# How an Antibody Meets a Four-Helix Bundle

## The two sequences

The target is a four-helix bundle copper-binding protein from *Paenibacillus aquistagni*. The binder is an antibody Fv, a heavy and a light variable domain.

Target: MITQNPYRAVIDACNEVIEACNVCISQTLQQEDLYKRIPILNQFRDCVDTCMLTLSLMTRQSHYAVEASSLCAEVASSCAKLCAQIDEPYAFECEERCKKLYTVCQTIIAA

Starting binder: VH: EVQLVESGGGLVQPGGSLRLSCAASGLNIGKDTMSWVRQAPGKGLEWVSVFRLGGRIANADSVKGRFTISRDNSKNTLYLQMNSLRAEDTAVYYCARKNIETQEEVWGQGTTVTVSS VL: DIQMTQSPSSLSASVGDRVTITCRASQSDIAVINWYQQKPGKAPKLLIYANDNLQSGVPSRFSGSGSGTDFTLTISSLQPEDFAIYYCQELPGLYKLSTFGPGTKVDIK

The structures here are computed models, and every verdict on binding is a prediction drawn from a modeled interface, not a measurement.

## The site

Binder residues carry a prefix, H: for the heavy chain and L: for the light chain. Residues without a prefix belong to the target. Numbering simply counts along each chain, so it will not match the usual antibody schemes.

What does the binder face? Mostly helix surface, with V66, E67 and S70 on one stretch, S77 and K81 on another, and K99 through I109 on a third. Around these lie the loop residues N5, P6, Y7 and H63, and the tail, A110 and A111. The site mixes greasy patches with a few charges.

In the starting model, H:R52 hydrogen-bonds to the backbone of A111 and H:R56 forms a salt bridge with E67. H:E101 rests against P6, and H:Q103 against T107. On the light chain, L:D29 pairs with K81, L:I30 and L:V32 cover Y102, L:L91 and L:P92 reach A110, and L:L94 sits on S70.

Each design below changes the parent sequence, which is the best design so far.

## CDR-H2 with CDR-L3, CDR-H1 with CDR-L1

H:L53 lies in CDR-H2, lightly touching the target's Y7 and V66. L:G93, in CDR-L3, grazes I109. Do H:L53D and L:G93E together do anything to binding at all?

Result: Not really; the pair is predicted to be neutral. H:D53 still brushes Y7 but loses V66, and L:E93 only grazes I109. Both contacts are slight to begin with, so there is probably little to lose. The parent sequence stays as it is.

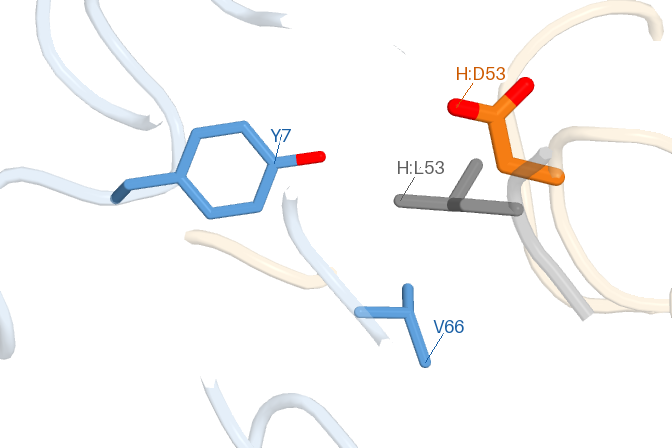
Close-up of H:L53D, old side chain gray and new one orange, with the target's Y7 and V66 in blue. Only one of the repeated predictions is pictured each time, with dashes for its possible hydrogen bonds; the text counts only contacts that most of the models share.

Next, H:T33 in CDR-H1 makes no lasting contact with the target. L:I30 in CDR-L1 packs against Y102 and hydrogen-bonds to it through its own backbone. Evaluate H:T33I with L:I30L: better binder, worse binder, or equivalent?

Result: Better binder, by a large predicted margin. H:I33 now packs on A111. L:L30 keeps its backbone bond and Y102, and adds S77 and K99. Elsewhere, H:L53 settles on V66 and the H:K98 side chain bonds to the backbone of T107 and A110, while L:L91 loses Q106. Added nonpolar contact is a likely reason, but the two mutations are not separated. Both enter the parent sequence.

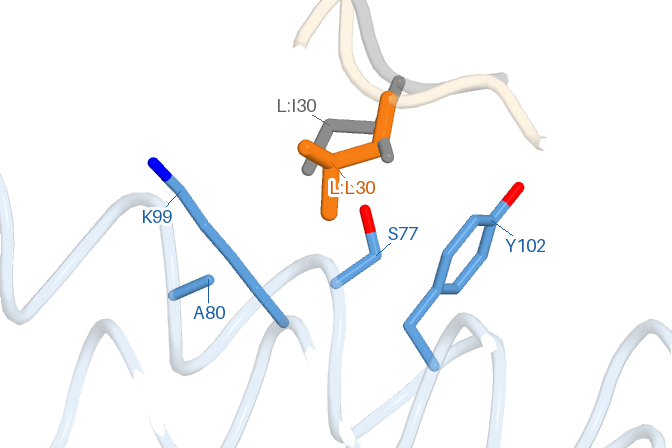
Close-up of L:I30L, with the target's S77, A80, K99 and Y102.

H:R56, in CDR-H2, now packs on V66 and E67, forms a salt bridge with E67 and hydrogen-bonds to the backbone of H63. L:L97, in CDR-L3, has no steady contact. Does binding survive H:R56F and L:L97V intact?

Result: Yes, intact, according to the prediction. H:F56 gives up the salt bridge and the hydrogen bond but still covers V66 and E67; L:V97 remains out of contact. H:L53 and L:L94 each lose V66, while H:Q103 gains a bond to the backbone of T107 and L:L91 regains Q106. The aromatic ring's packing may make up for the lost charge. The parent sequence is unchanged.

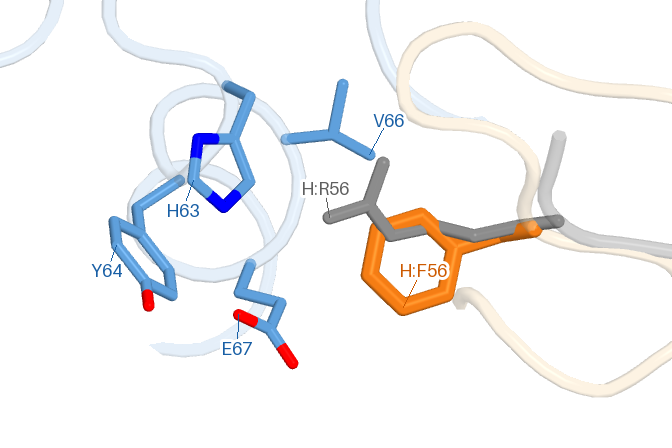
Close-up of H:R56F, with the target's H63, Y64, V66 and E67.

The same arginine can be changed another way, this time alongside L:L30, which packs on S77, K99 and Y102. Do H:R56H and L:L30I do anything to binding?

Result: Not much; the design is predicted to be about equivalent. H:H56 hydrogen-bonds to E67 and packs on it, but leaves V66 and the backbone of H63. L:I30 keeps only its packing on Y102. Histidine is polar and can still engage the acidic E67, which may soften the loss. Neither mutation is kept.

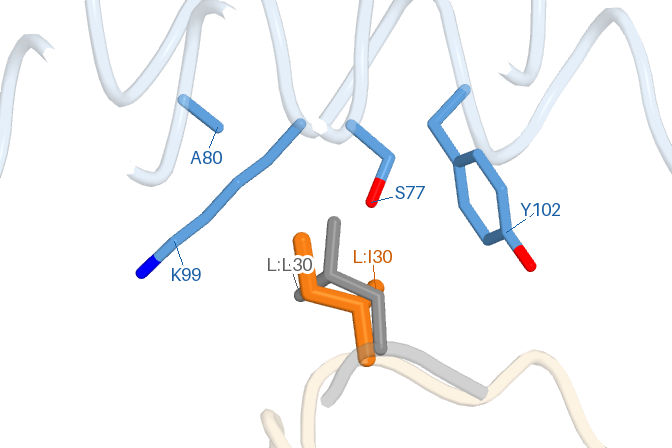
Close-up of L:L30I, with the target's S77, A80, K99 and Y102.

## CDR-H3 and CDR-L3

H:N99, in CDR-H3, makes no steady contact. L:P92, in CDR-L3, packs on A110 and hydrogen-bonds to Q106 through its backbone. Evaluate H:N99I with L:P92S: better, worse, or equivalent?

Result: Better binder, the model predicts. Yet H:I99 still touches nothing steadily, and L:S92 only grazes Q106, I109 and A110. The gains are at neighbors: L:L91 packs on Q106 and T107, and H:Q103 bonds to the backbone of T107. Perhaps the smaller serine lets L:L91 sit closer, but the contacts do not settle which mutation helps. Both join the parent sequence.

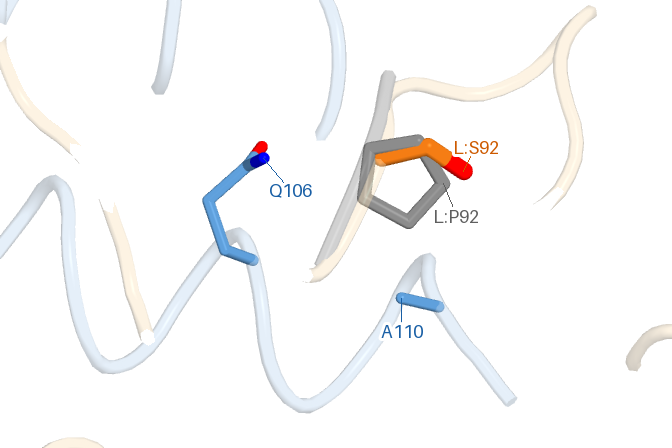
Close-up of L:P92S, with the target's Q106 and A110.

H:I100, the next residue in CDR-H3, packs on P6, Y7 and I108. L:L94 packs on E67, S70 and I109. Does binding survive H:I100L and L:L94F intact?

Result: No, it weakens greatly in the prediction. H:L100 loses Y7, while L:F94 drops E67 and picks up V66. Both new side chains are still nonpolar, so size and shape look the likelier trouble. Which mutation does more harm cannot be told from this pair. The parent sequence stands.

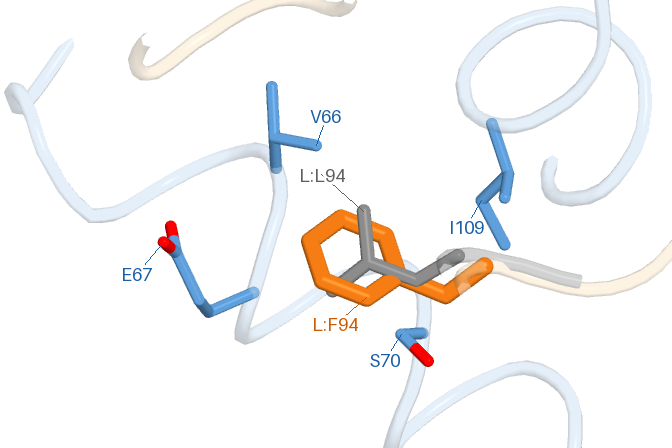
Close-up of L:L94F, with the target's V66, E67, S70 and I109.

## The base of CDR-H2 and the tail of the target

H:V50 packs on A111, near the end of the target chain. L:L30 packs on S77 and Y102 and keeps its backbone bond to Y102. Do H:V50T and L:L30I together change binding?

Result: Yes, they weaken it, and the predicted drop is large. H:T50 still packs on A111, but H:W47 no longer does, and the side chains of H:Q103 and L:Q89 lose their bonds to the backbone of T107 and A111. L:I30 packs on K81 and Y102, without the backbone bond. Threonine's polar group may suit this greasy spot poorly. L:L30I came through an earlier pairing without loss, which casts suspicion on H:V50T but does not prove it. Neither is kept.

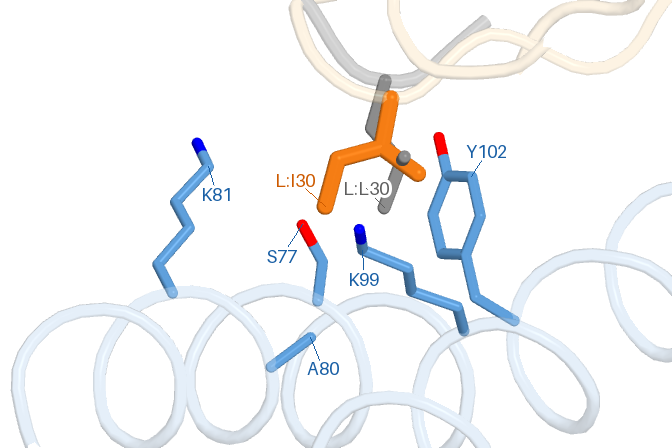
Close-up of L:L30I, with the target's S77, A80, K81, K99 and Y102.

## CDR-H3 against the P6 loop

H:E101 packs on P6. Evaluate H:E101G, alone: better binder, worse binder, or equivalent?

Result: Worse binder, by prediction. H:G101 hardly reaches P6. H:I33 and H:K98 stop packing on A111, and H:K98 loses its bond to the backbone of T107, though L:S98 gains one to the backbone of A111. Glycine has no side chain to cover the proline, which plausibly explains part of the loss. The glutamate stays in the parent sequence.

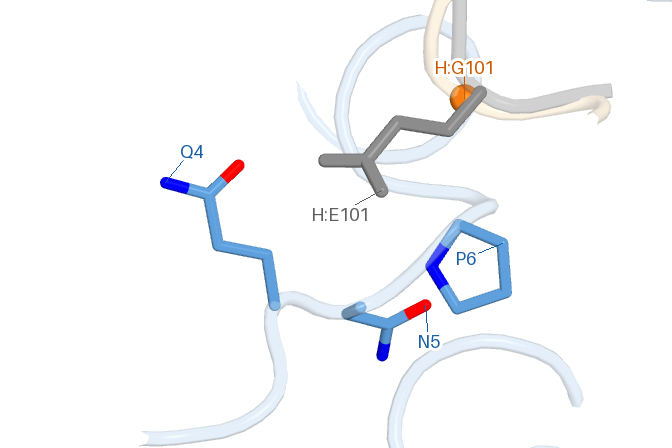
Close-up of H:E101G, with the target's Q4, N5 and P6.

Now the glycine comes with a change in CDR-L1, where L:D29 forms a salt bridge with K81. Does binding survive H:E101G and L:D29R intact?

Result: No, it is predicted to weaken. H:G101 again only skims P6, L:R29 merely grazes S77 and K81, and L:L91 lets go of T107. Arginine carries the same positive charge as K81, so the salt bridge cannot form. Still, H:E101G alone is already worse, so the share due to L:D29R is unknown. The parent sequence does not change.

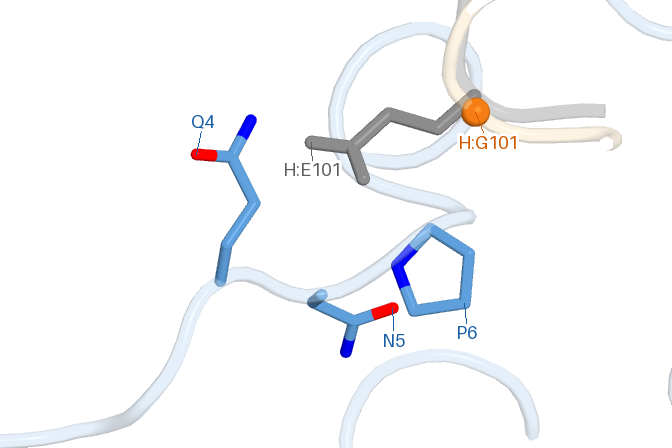
Close-up of H:E101G, made together with L:D29R, with the target's Q4, N5 and P6.

## Position 100 of CDR-H3

H:I100 still packs on P6, Y7 and I108. Does H:I100N, by itself, do anything to binding?

Result: Yes, it weakens it severely, as modeled. The model cannot place H:N100 with confidence, so no new contact can be trusted. Asparagine is polar, and it probably makes a poor substitute among these mostly nonpolar contacts. The isoleucine remains.

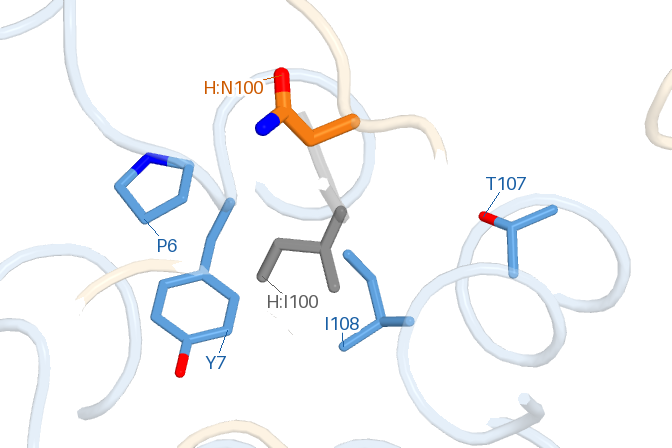
Close-up of H:I100N, with the target's P6, Y7, T107 and I108.

What if the replacement stays greasy? Evaluate H:I100L, now without a partner: better, worse, or equivalent?

Result: Worse binder, the prediction says, though the drop is smaller than with asparagine. H:L100 keeps I108 but loses P6 and Y7. H:I33 leaves A111, H:E101 leaves P6, and H:Q103 loses its bond to the backbone of T107. Leucine is equally nonpolar, so the difference in shape seems to matter. The parent sequence keeps isoleucine.

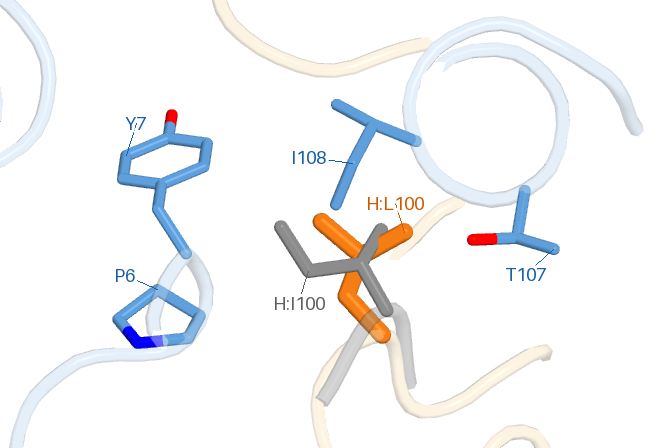
Close-up of H:I100L, with the target's P6, Y7, T107 and I108.

## Position 52 of CDR-H2, and CDR-L1 over Y102

In the current model, H:R52 packs on I109 and hydrogen-bonds to its backbone. Does binding survive H:R52L intact?

Result: Yes, and it is predicted to improve. This is curious, because H:L52 only grazes I109 and A111, and H:I100 loses P6 and Y7. In return, H:R56 packs on V66 and L:S98 bonds to the backbone of A111. An uncharged side chain may sit more easily beside these nonpolar residues, but the contacts alone do not explain the gain. H:R52L enters the parent sequence.

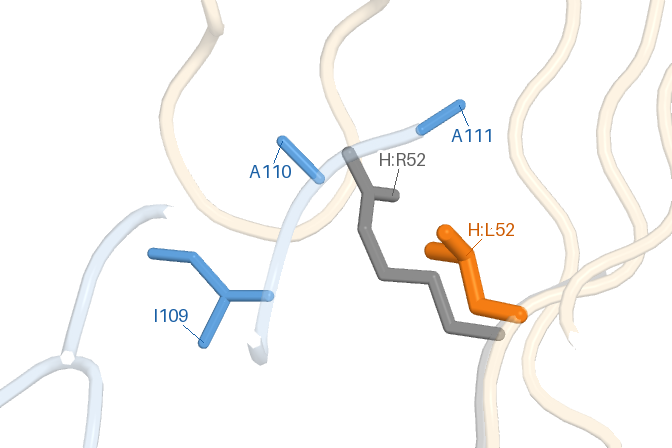
Close-up of H:R52L, with the target's I109, A110 and A111.

Can that leucine shrink? H:L52A is paired with L:V32H, where L:V32 packs on Y102, T103 and Q106. Do the two mutations do anything to binding?

Result: Yes, they weaken it badly in the prediction. Neither H:A52 nor L:H32 settles into a reliable position. Alanine offers less nonpolar surface and histidine is more polar, so either could contribute, and the design cannot say which dominates. Both are dropped.

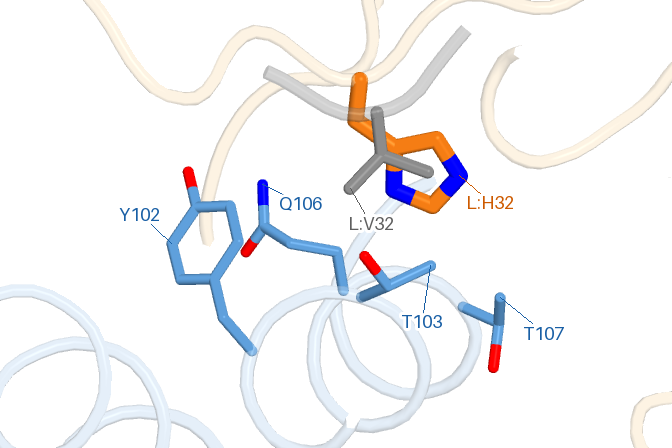
Close-up of L:V32H, with the target's Y102, T103, Q106 and T107.

## L:L94 and H:R56 around E67

L:L94 now packs on V66, E67, S70 and I109. Evaluate L:L94I, a single mutation: better, worse, or equivalent?

Result: Worse binder, by prediction. L:I94 touches the same four residues, and the only listed loss is L:L91 on Q106. The two side chains are equal in size and greasiness, so shape is the likely difference, though the contacts barely account for the result. Leucine stays.

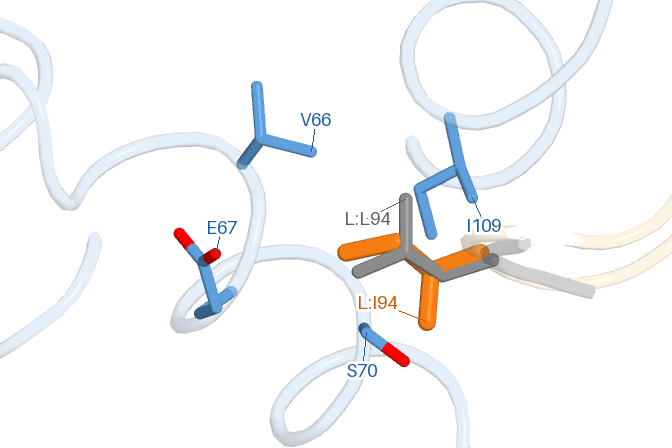
Close-up of L:L94I, with the target's V66, E67, S70 and I109.

H:R56 bridges to E67, packs on V66 and bonds to the backbone of H63. L:N51, in CDR-L2, just grazes T103. Does binding survive H:R56S and L:N51A intact?

Result: No, it is predicted to weaken sharply. H:S56 keeps a hydrogen bond to E67 but none of the packing, and L:A51 has no steady contact. H:I33 and H:L53 shift off A111 and V66, L:D29 loses its salt bridge, and H:I33 gains I108 while H:L52 gains V66 and I109. Serine is probably too small to fill the arginine's place, though L:N51A is not cleared. The parent sequence holds.

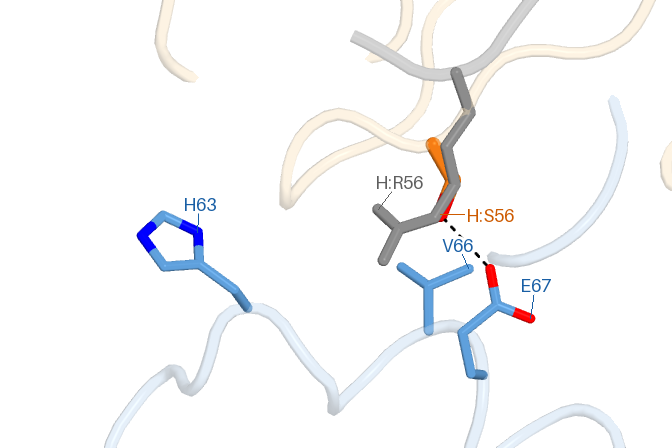
Close-up of H:R56S, with the target's H63, V66 and E67.

## CDR-H3 once more, with L:Y95

In this parent sequence H:I100 packs on I108 alone, and L:Y95 grazes E67. Do H:I100R and L:Y95F do anything to binding?

Result: Yes, they weaken it, with a large predicted loss. H:R100 turns to P6 and Y7 and leaves I108, and L:F95 has no steady contact. H:L52 gains A111 and H:L53 gains I108, but H:R56 loses the backbone of H63 and H:K98 loses those of T107 and A110. A charged side chain is a likely misfit beside I108; the part played by L:Y95F stays open. Neither is carried forward.

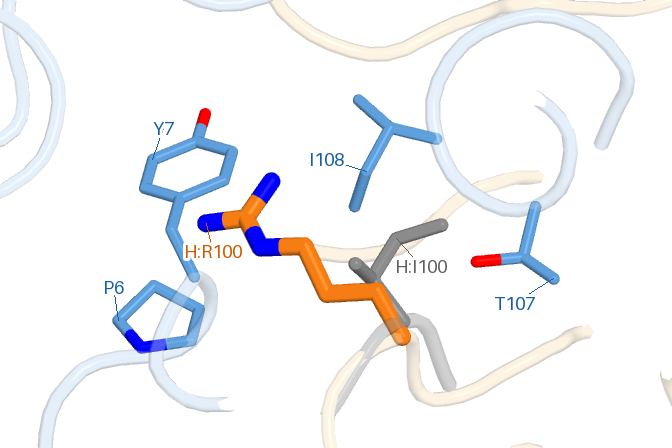
Close-up of H:I100R, with the target's P6, Y7, T107 and I108.

## L:D29 and the lysine at 81

L:D29 packs on K81 and forms a salt bridge with it. Evaluate L:D29E, which keeps the charge: better, worse, or equivalent?

Result: Equivalent, as predicted. L:E29 only grazes K81, the modeled salt bridge is gone, and L:S98 loses its bond to the backbone of A111. Perhaps the bridge contributes little overall. The aspartate stays.

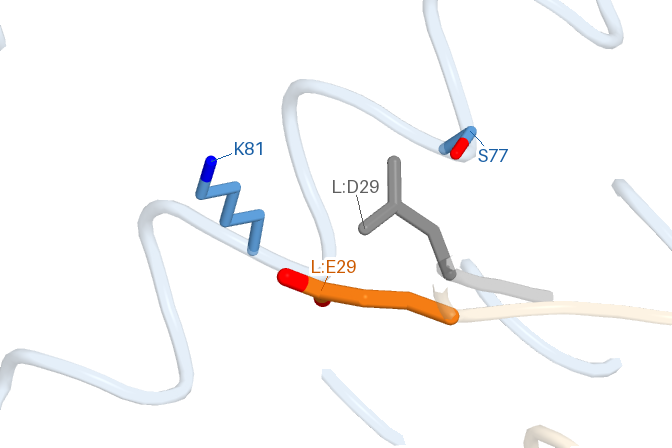
Close-up of L:D29E, with the target's S77 and K81.

Finally, L:D29Y removes the charge, while H:L53F enlarges a side chain that packs on V66. Does binding survive both intact?

Result: Yes, intact, says the prediction. L:Y29 packs on A80 and K81 and bonds to their backbone. H:F53 adds P6 and Y7 to V66, and H:I100 regains P6, but H:K98 loses its bond to the backbone of T107. The aromatic contacts may offset that loss and the missing salt bridge. The parent sequence is not replaced.

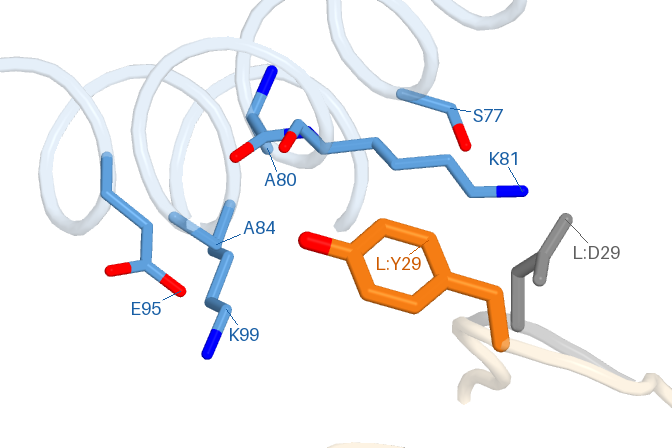
Close-up of L:D29Y, with the target's S77, A80, K81, A84, E95 and K99.

## The sequence that stands

The best design carries H:T33I, H:R52L, H:N99I, L:I30L and L:P92S, and is predicted to bind far better than the starting binder.

Final binder: VH: EVQLVESGGGLVQPGGSLRLSCAASGLNIGKDIMSWVRQAPGKGLEWVSVFLLGGRIANADSVKGRFTISRDNSKNTLYLQMNSLRAEDTAVYYCARKIIETQEEVWGQGTTVTVSS VL: DIQMTQSPSSLSASVGDRVTITCRASQSDLAVINWYQQKPGKAPKLLIYANDNLQSGVPSRFSGSGSGTDFTLTISSLQPEDFAIYYCQELSGLYKLSTFGPGTKVDIK

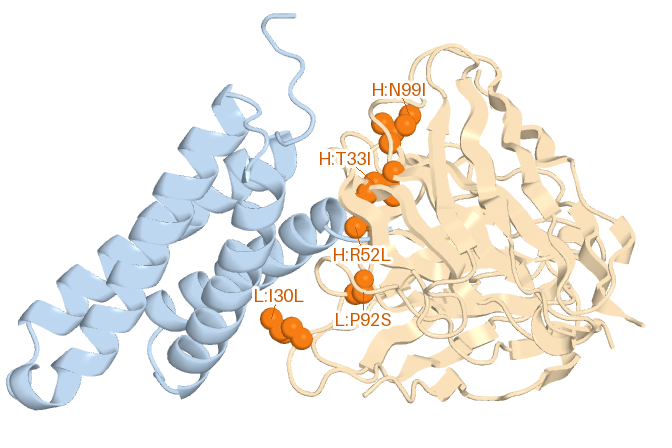
The whole final complex, target pale blue and binder pale orange, with the side chains that differ from the start as orange spheres.

## What this target wants from a binder

The predictions favor a greasy heavy-chain center. Position H:100 wants isoleucine: leucine alone is worse, asparagine alone is far worse, and arginine fails in a pair. H:33 appears to suit isoleucine against A111, though its gain arrived together with L:I30L. H:52 favors leucine over arginine, and shrinking it to alanine is risky, with the doubt that L:V32H came along. H:V50 is best left nonpolar, again on paired evidence.

Around that center, H:101 needs a side chain that covers P6, and glycine does not. H:56 tolerates arginine, phenylalanine or histidine in the pairs tried, but serine looks too small. On the light chain, L:94 favors leucine over isoleucine, and probably over phenylalanine. L:V32 covers Y102, T103 and Q106, and is a doubtful place for histidine.

Other positions are forgiving. L:29 accepts aspartate, glutamate or, in a pair, tyrosine, so its salt bridge with K81 seems dispensable; arginine there remains untested alone. H:53 takes changes without clear gain or loss. So the predictions favor protecting the nonpolar core first, avoiding polar, charged or undersized side chains there, and looking for variety at the rim.